The target is an AsmA-like C-terminal domain-containing protein from Bacteroidales.

Target sequence: MEIKYKLQSIAETEFKINYDLDYSGLNRDKLQIQVGHEIKPVMDSDKIVIKAKVTILYEDGWIILATNTILMTFGLSPIKDVITVKGDGTFIAKNHLIIDTFLGAAIGALRGVFMKNLKGSPLENCYIPLIPLESVRPKGK

Starting binder sequence: EIYAYATFIIFRGDKMLVVAQVLVYKDGKSEIEIEIINGEGMTEKELKFIISQAEEFIERFKKEN

Folding the sequences together gives this model.
């Protein structure tokens, strides 16, 4: 009946910067930012696990300049009242607000961690752009 | 049942160029859907790279199971 949720943990699992590159000659217009996230419901434990990762790629030669990953775990009780599993095996949120809140929190946390990690580096002014959460909802089916 | 899903987003500057989504099912099957946004001028090489990143993600996800 009543849906309860909370943040259970945040962990940074990876951060790397490529320092072997000469950044003074870098064409910043060729920087590509890749943002990935994984959402894994754990129905038996009333949890949602979100992994969020950002990678800065230099398109000439497909060079990874930096990467940063965090893992966030949310409690969501009862999870079955938020997530419906359809007959074809897909799942959907009954109310996108809760899942959007968790995803937004994960992306926002990663954005802050990444900015701090890059401070003082050649990539200091790179940041994760705003992401319309509607565009990253599972289309499913 | 869906076991998990993942999304990859590629930006150049503030422009979102590609959204790739991967649905992983409990029986080990997976589906990849790629949507190109503001992708005018994207080369075949760039598309192949994006597909390879999605495939690498699927393999990593299956290992972590």
């Amino acid at each position: 009946m009543e849906i309860k949720y909370k943040l259970q943990s945040i962990a940074e699992t990876e951060f790397k910067i490529n320092y072997d590159l000469d950044y003074s000659g870098l064409n910043r217009d060729k920087l590509q930012i890749q943002v990935g996230h994984e959402i894994k419901p754990v129905m038996d434990s009333d949890k949602i696990v979100i992994k969020a990762k950002v990678t800065i790629l230099y398109e000439d030669g497909w060079i990874i300049l930096a990467t940063n990953t965090i893992l966030m775990t949310f409690g969501l009780s009862p999870i079955k009242d938020v997530i419906t599993v359809k007959g074809d095996g897909t799942f959907i949120a009954k109310n996108h607000l809760i899942i959007d809140t968790f995803l937004g929190a994960a992306i926002g946390a990663l954005r802050g961690v990444f900015m701090k990690n890059l401070k003082g580096s050649p990539l200091e002014n790179c940041y994760i752009p705003l992401i319309p959460l509607e565009s990253v909802r599972p289309k499913g089916k | 049942e869906i076991y998990a899903y993942a999304t990859f987003i590629i930006f150049r500057g503030d422009k979102m160029l590609v959204v790739a989504q991967v649905l992983v099912y409990k029986d080990g099957k997976s589906e990849i859907e790629i949507e190109i946004i503001n992708g005018e001028g994207m080369t075949e090489k760039e598309l192949k790279f994006i597909i390879s990143q999605a495939e690498e993600f699927i393999e990593r996800f299956k290992k972590e199971n």

All structures and binding outcomes here are computed predictions, not laboratory measurements.

Q: What do p.Glu1Val and p.Arg60Gln do to the starting binder?

A: They are predicted to be neutral, so the starting design remains the template, the best design so far on which each variant is built. Val1 loses a marginal contact with target Gly89. In the helix, Gln60 gives up a salt bridge to target Glu38 but removes a positive charge near target Lys51, effects that may cancel.

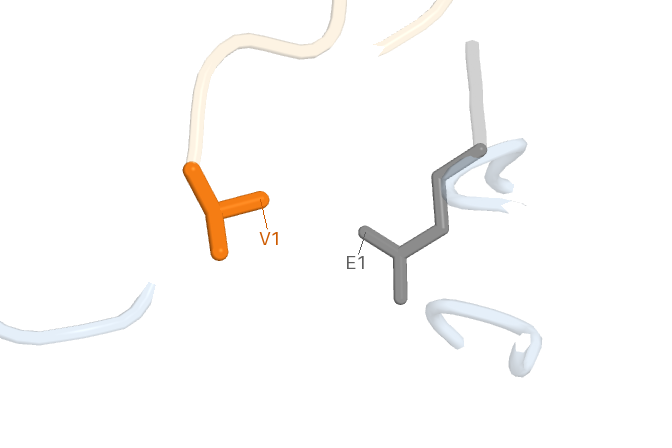
Binder p.Glu1Val, old side chain gray and new orange, with no target residue (otherwise blue) near enough to draw. Throughout, dashed lines are the polar contacts of just the one model drawn; the text follows the consensus of the predictions, so the two can differ.

Q: How does a variant with p.Glu35Arg and p.Phe61Leu fare?

A: The pair is predicted to be harmless, and the template stays. Position 35, on the third strand, shifts from grazing target Lys139 to grazing Ser135, while helix position 61 only brushes target Glu38 with either side chain. Binder Arg12 loses its salt bridge to target Glu59 without evident cost.

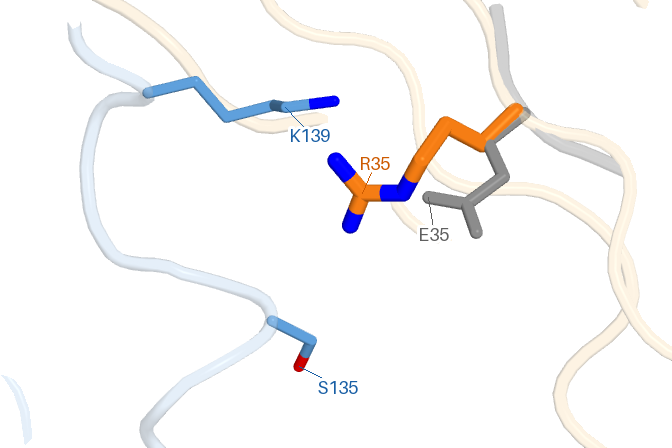
Binder p.Glu35Arg with target Ser135 and Lys139.

Q: What about p.Leu23Phe with p.Phe57Leu?

A: Predicted binding is about unchanged, and neither is kept. The larger Phe23, on the second strand, rests against target Pro138, whereas the smaller Leu57, in the helix, largely loses contact with target Glu38. The gain may offset the loss.

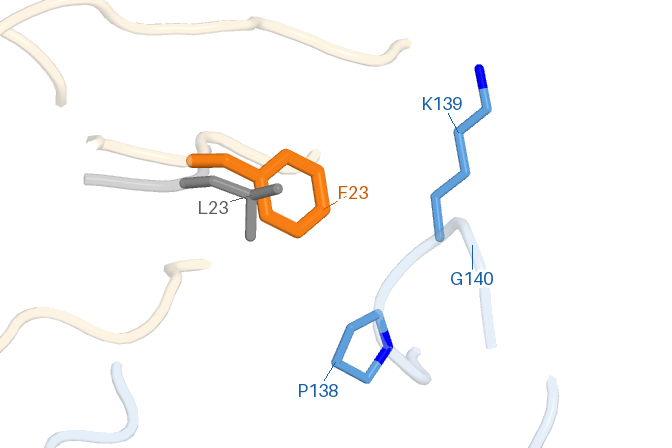
Binder p.Leu23Phe with target Pro138, Lys139 and Gly140.

Q: What follows from p.Gln21His and p.Glu46Asp?

A: This variant is expected to be a stronger binder and becomes the template. On the second strand, Gln21 hydrogen-bonds to the backbone of target Val136, Arg137 and Lys139; His21 instead lies against Val136 and Lys139. In the helix, Glu46 sits near the like-charged target Glu59, while the shorter Asp46 hydrogen-bonds to target Gln32. Reduced repulsion is a plausible contributor, though this variant cannot separate the two substitutions.

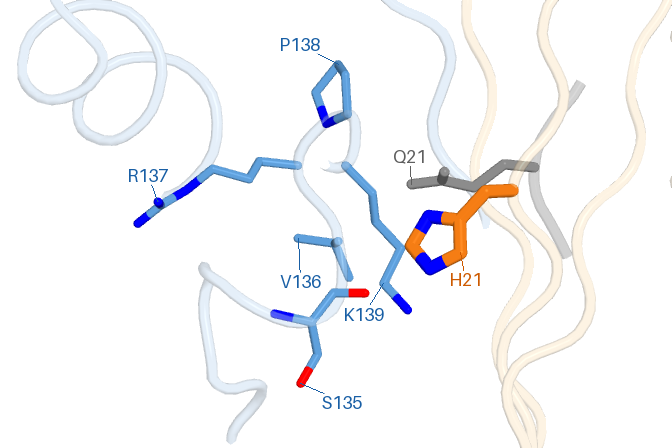
Binder p.Gln21His with target Ser135 through Lys139.

Q: How do p.Thr7Ser and p.Lys45Arg affect this template?

A: They are predicted to be neutral and are set aside. Ser7, on the first strand, keeps the backbone pairing with target His37 and adds a hydrogen bond to it, but loses threonine's contacts with target Val136. In the helix, Arg45 extends lysine's contact with target Asp60 to include Trp62.

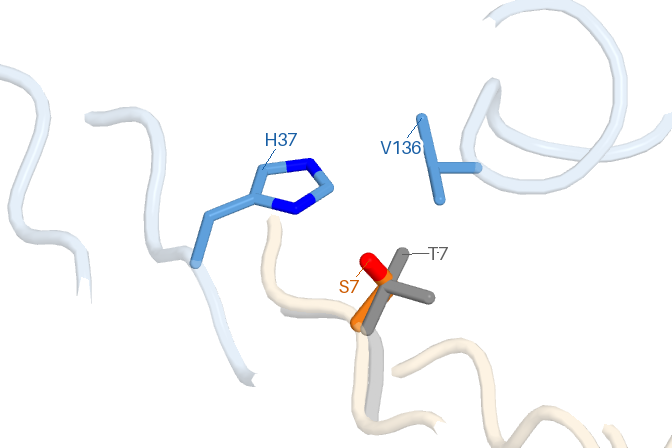
Binder p.Thr7Ser with target His37 and Val136.

Q: What happens with p.Phe11Arg, p.Asp14Met, p.Val19Ile and p.Glu33Gln?

A: The set is predicted to impair binding and is dropped. The template's Phe11 pairs its backbone with target Ile33 and nestles among target Ile33, Val35, Pro129 and Ile131; the other three positions only skim the target. The variant cannot be placed reliably, but putting a charge into that hydrophobic patch is the likeliest problem.

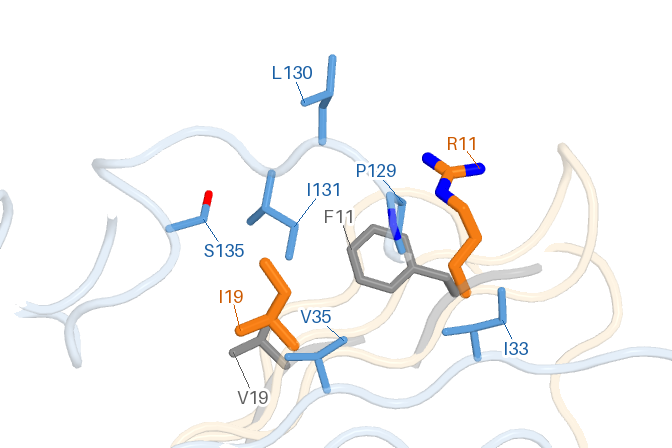
Binder p.Phe11Arg and p.Val19Ile with target Ile33, Val35, Pro129, Ile131 and Ser135.

Q: What is the effect of p.Tyr3Trp and p.Arg12Lys?

A: They are predicted to be harmless but are not adopted. Trp3, in the N-terminal loop, retains tyrosine's packing against target Val85 and Phe91 while losing Gly89. Lys12 settles against target Gln32, which arginine only brushes. Both preserve their chemical class, which may explain the tolerance.

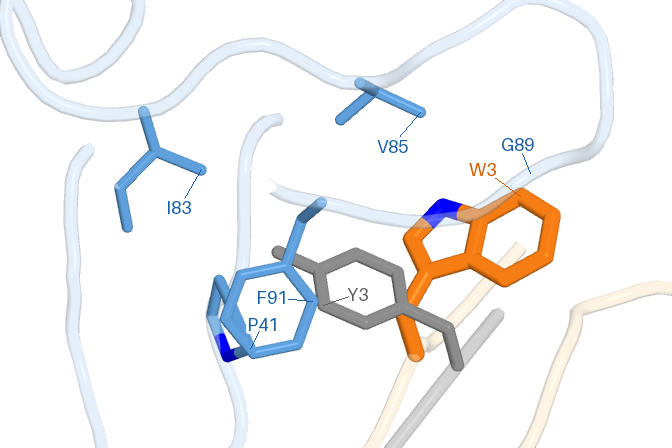
Binder p.Tyr3Trp with target Pro41, Ile83, Val85, Gly89 and Phe91.

Q: And p.Thr7Val with p.Glu35Arg?

A: This variant is expected to bind about as well as the template, which stays. Val7, similar in shape to threonine, keeps the pairing with target His37 and the packing against His37 and Val136, but cannot hydrogen-bond through its side chain. Arg35 forfeits a salt bridge to target Lys139. Neither lost interaction seems essential.

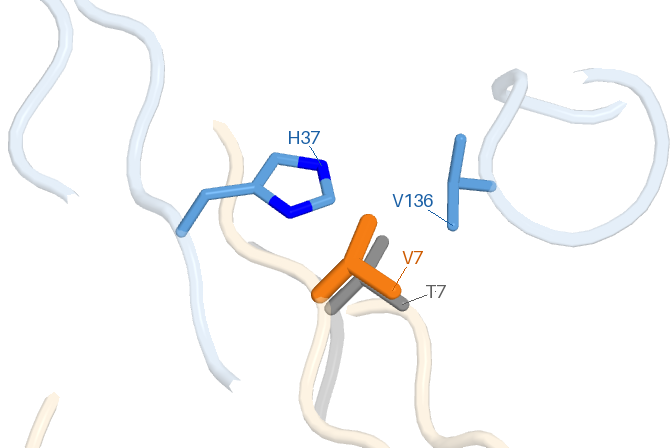
Binder p.Thr7Val with target His37 and Val136.

Q: How does the binder respond to p.Ile10Leu and p.Phe11Tyr?

A: The pair is predicted to be deleterious and is discarded. In the template, Ile10 lies against target Gln32 and Phe11 occupies the hydrophobic patch. The new contacts are uncertain, but tyrosine's hydroxyl may be costly to bury there. A contribution from Leu10 cannot be excluded.

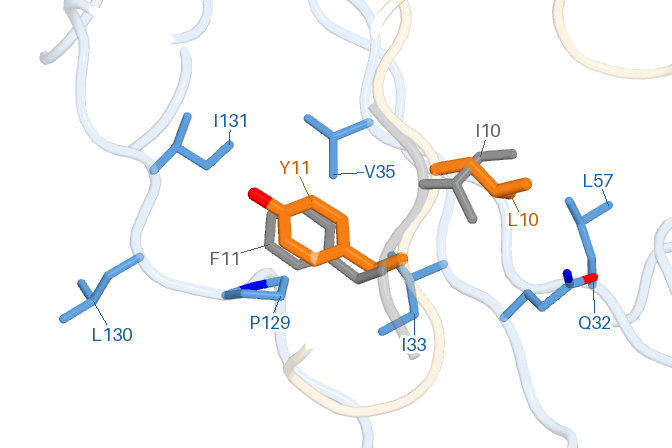
Binder p.Phe11Tyr and p.Ile10Leu with target Gln32, Ile33, Val35, Leu57, Pro129 and Ile131.

Q: What comes of p.Tyr3Thr, p.Tyr5Arg, p.Phe11Asn and p.Tyr25Trp?

A: A far weaker binder is expected, so the template stands. All four original rings touch the target: Tyr3 at Val85, Gly89 and Phe91; Tyr5 at Phe91, Arg137 and Pro138; Phe11 at its patch; and Tyr25 at Thr90. No dependable pose emerges. Making three of these positions polar probably strips packing from both ends of the first strand.

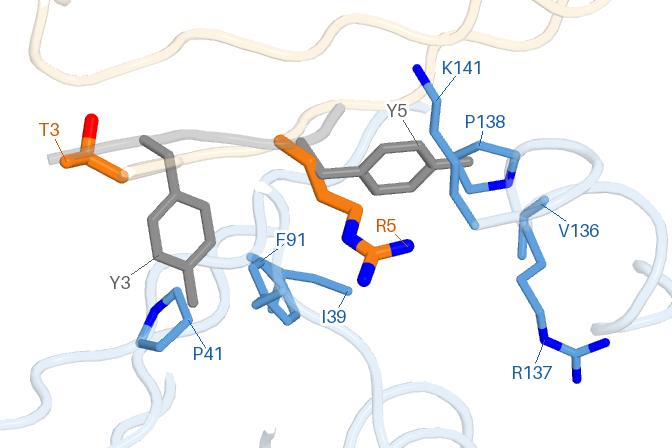
Binder p.Tyr5Arg and p.Tyr3Thr with target Ile39, Pro41, Phe91, Arg137 and Pro138.

Q: What do p.Phe11Thr and p.Phe49Tyr do together?

A: They are predicted to be harmful and are not retained. The template's Phe49, in the helix, leans on target Gln34 and Leu57. With the variant's placement uncertain, the cause must be inferred: Tyr49 keeps a ring, whereas small, polar Thr11 probably cannot fill phenylalanine's space.

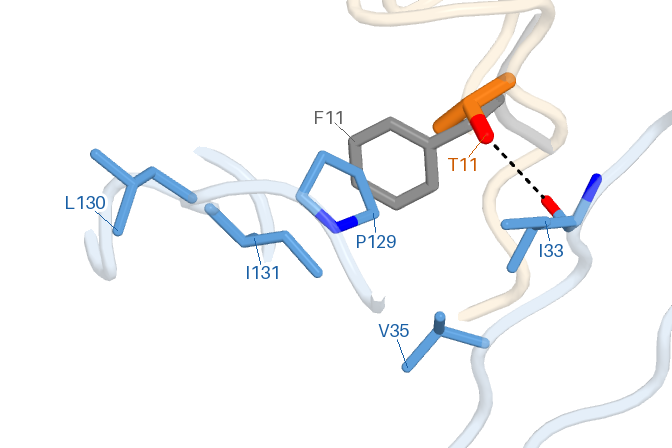
Binder p.Phe11Thr with target Ile33, Val35, Pro129, Leu130 and Ile131.

Q: How about p.Asp14Gly, p.Val19Lys, p.Glu40Asp and p.Asp46Glu?

A: This combination is predicted to impair binding and is left behind. Loop residues Gly14 and Asp40 make no lasting target contact. Lys19 hydrogen-bonds to the backbone of target Ser135, which valine only grazes, and Glu46 keeps the bond to target Gln32. Binder Ile10 and Met16 lose their packing against target Gln32 and Ser135, respectively, but the contacts do not clearly explain the decline.

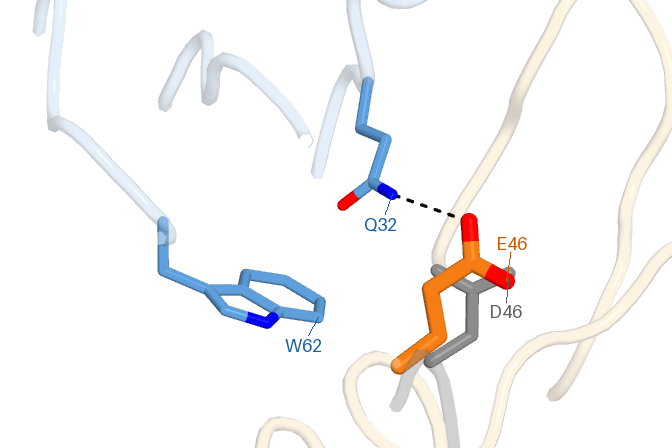
Binder p.Asp46Glu with target Gln32 and Trp62.

Q: What results from p.Val19Asn and p.Lys26Glu?

A: The variant is expected to be a weaker binder, and the template is unchanged. Asn19 also bonds to the backbone of target Ser135. Loop residue Glu26 loses lysine's light contact with target Asp88 and Gly89, and binder Tyr25 leaves target Thr90. Repulsion from Asp88 may contribute, as may losing a strand-favoring valine.

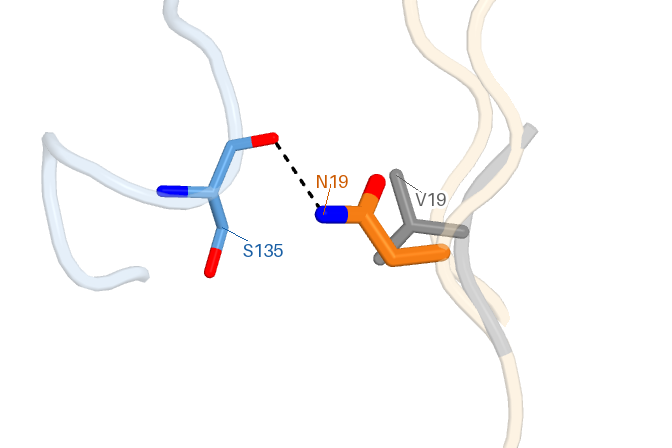
Binder p.Val19Asn with target Ser135.

Q: How do p.Thr7Tyr, p.Asp14Leu, p.Lys45Arg and p.Arg60Tyr fare?

A: They are predicted to be strongly deleterious and are rejected. No reliable complex is modelled. Arg45 and loss of the Arg60 salt bridge are tolerated in earlier variants, and Asp14 scarcely reaches target Pro129. Suspicion therefore falls on Tyr7, whose ring may not fit against target His37 and Val136, where threonine, serine and valine all do.

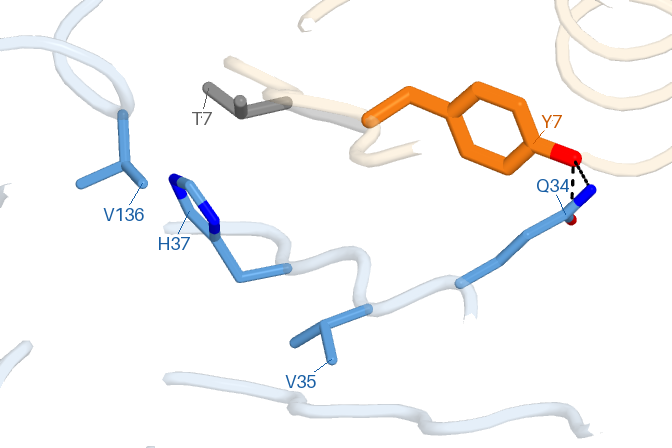
Binder p.Thr7Tyr with target Gln34, Val35, His37 and Val136.

Q: What changes with p.His21Arg and p.Lys45Glu?

A: The pair is predicted to be neutral and is not carried forward. Arg21 gains a hydrogen bond to the backbone of target Ser135 but brings positive charge near target Lys139, perhaps an even trade. Glu45 mostly withdraws from target Asp60, as like charges tend to.

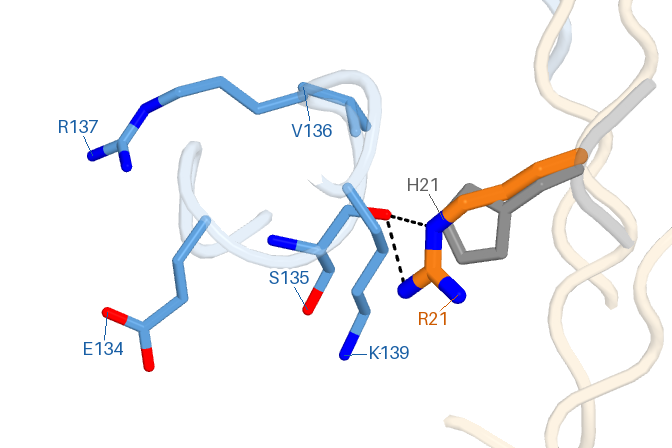
Binder p.His21Arg with target Glu134, Ser135, Val136, Arg137 and Lys139.

Q: What is the outcome of p.Tyr3Pro, p.Thr7Ser, p.Leu23His and p.Phe49Tyr?

A: Together they are predicted to improve binding greatly, and all four enter the template. Pro3 keeps the contacts with target Val85, Gly89 and Phe91 and may stiffen its loop. Ser7 preserves the pairing with target His37, and His23 just reaches target Lys139. Tyr49 adds a hydrogen bond to target Gln34 and exchanges packing against target Leu57 for Trp62; its hydroxyl plausibly suits this partly polar surface. Elsewhere, binder Phe8, Asp14 and Met16 gain contacts with target Gly36, Tyr127 and Pro132, respectively. No single substitution can take the credit.

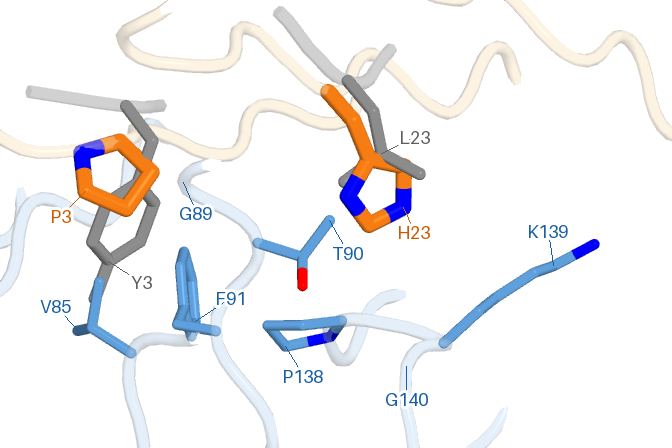
Binder p.Tyr3Pro and p.Leu23His with target Val85, Gly89, Phe91, Pro138 and Lys139.

Q: What do p.Ile10Met and p.Lys45Arg do on this template?

A: The variant is expected to be a much stronger binder, and both substitutions are kept. Where Ile10 touches target Gln32, the longer, flexible Met10 reaches target Gln34 and Leu57. Arg45 retains lysine's contact with target Trp62, packs against target Asp60 and hydrogen-bonds to the backbone of Asp60 and Gly61. Arg45 brings no predicted gain in its earlier pairing with Ser7, so the benefit may depend on Met10 or on the changed surroundings.

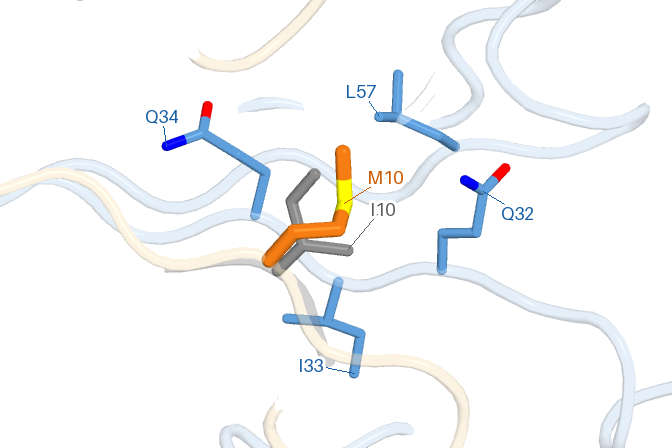
Binder p.Ile10Met with target Gln32, Ile33, Gln34 and Leu57.

This variant is the best overall and is expected to be a far stronger binder than the start. It carries p.Tyr3Pro, p.Thr7Ser, p.Ile10Met, p.Gln21His, p.Leu23His, p.Lys45Arg, p.Glu46Asp and p.Phe49Tyr.

Final binder sequence: EIPAYASFIMFRGDKMLVVAHVHVYKDGKSEIEIEIINGEGMTERDLKYIISQAEEFIERFKKEN

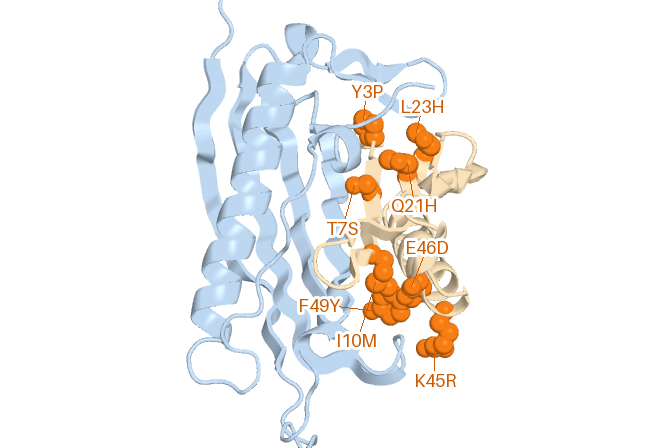
The final complex, target pale blue and binder pale orange, with side chains that differ from the start as orange spheres.

The predictions favor a binder whose first strand pairs with a target strand, joining binder positions 5, 7, 9 and 11 to target Ile39, His37, Val35 and Ile33. They favor phenylalanine at 11 for the hydrophobic patch, a small residue at 7, and rings at 3 and 5 against target Phe91. Beside the strand, they favor Met10 and Tyr49 over target Gln34 and Leu57, Asp46 bonded to target Gln32, and Arg45 at target Asp60, Gly61 and Trp62, although each arrives with other substitutions.

The predictions disfavor variants with a polar or charged residue at binder position 11, even tyrosine, a bulky ring at 7, or lysine or asparagine at 19, again always as part of combined changes. Individual salt bridges at the rim appear to matter less than a well-fitted strand and the packing around it.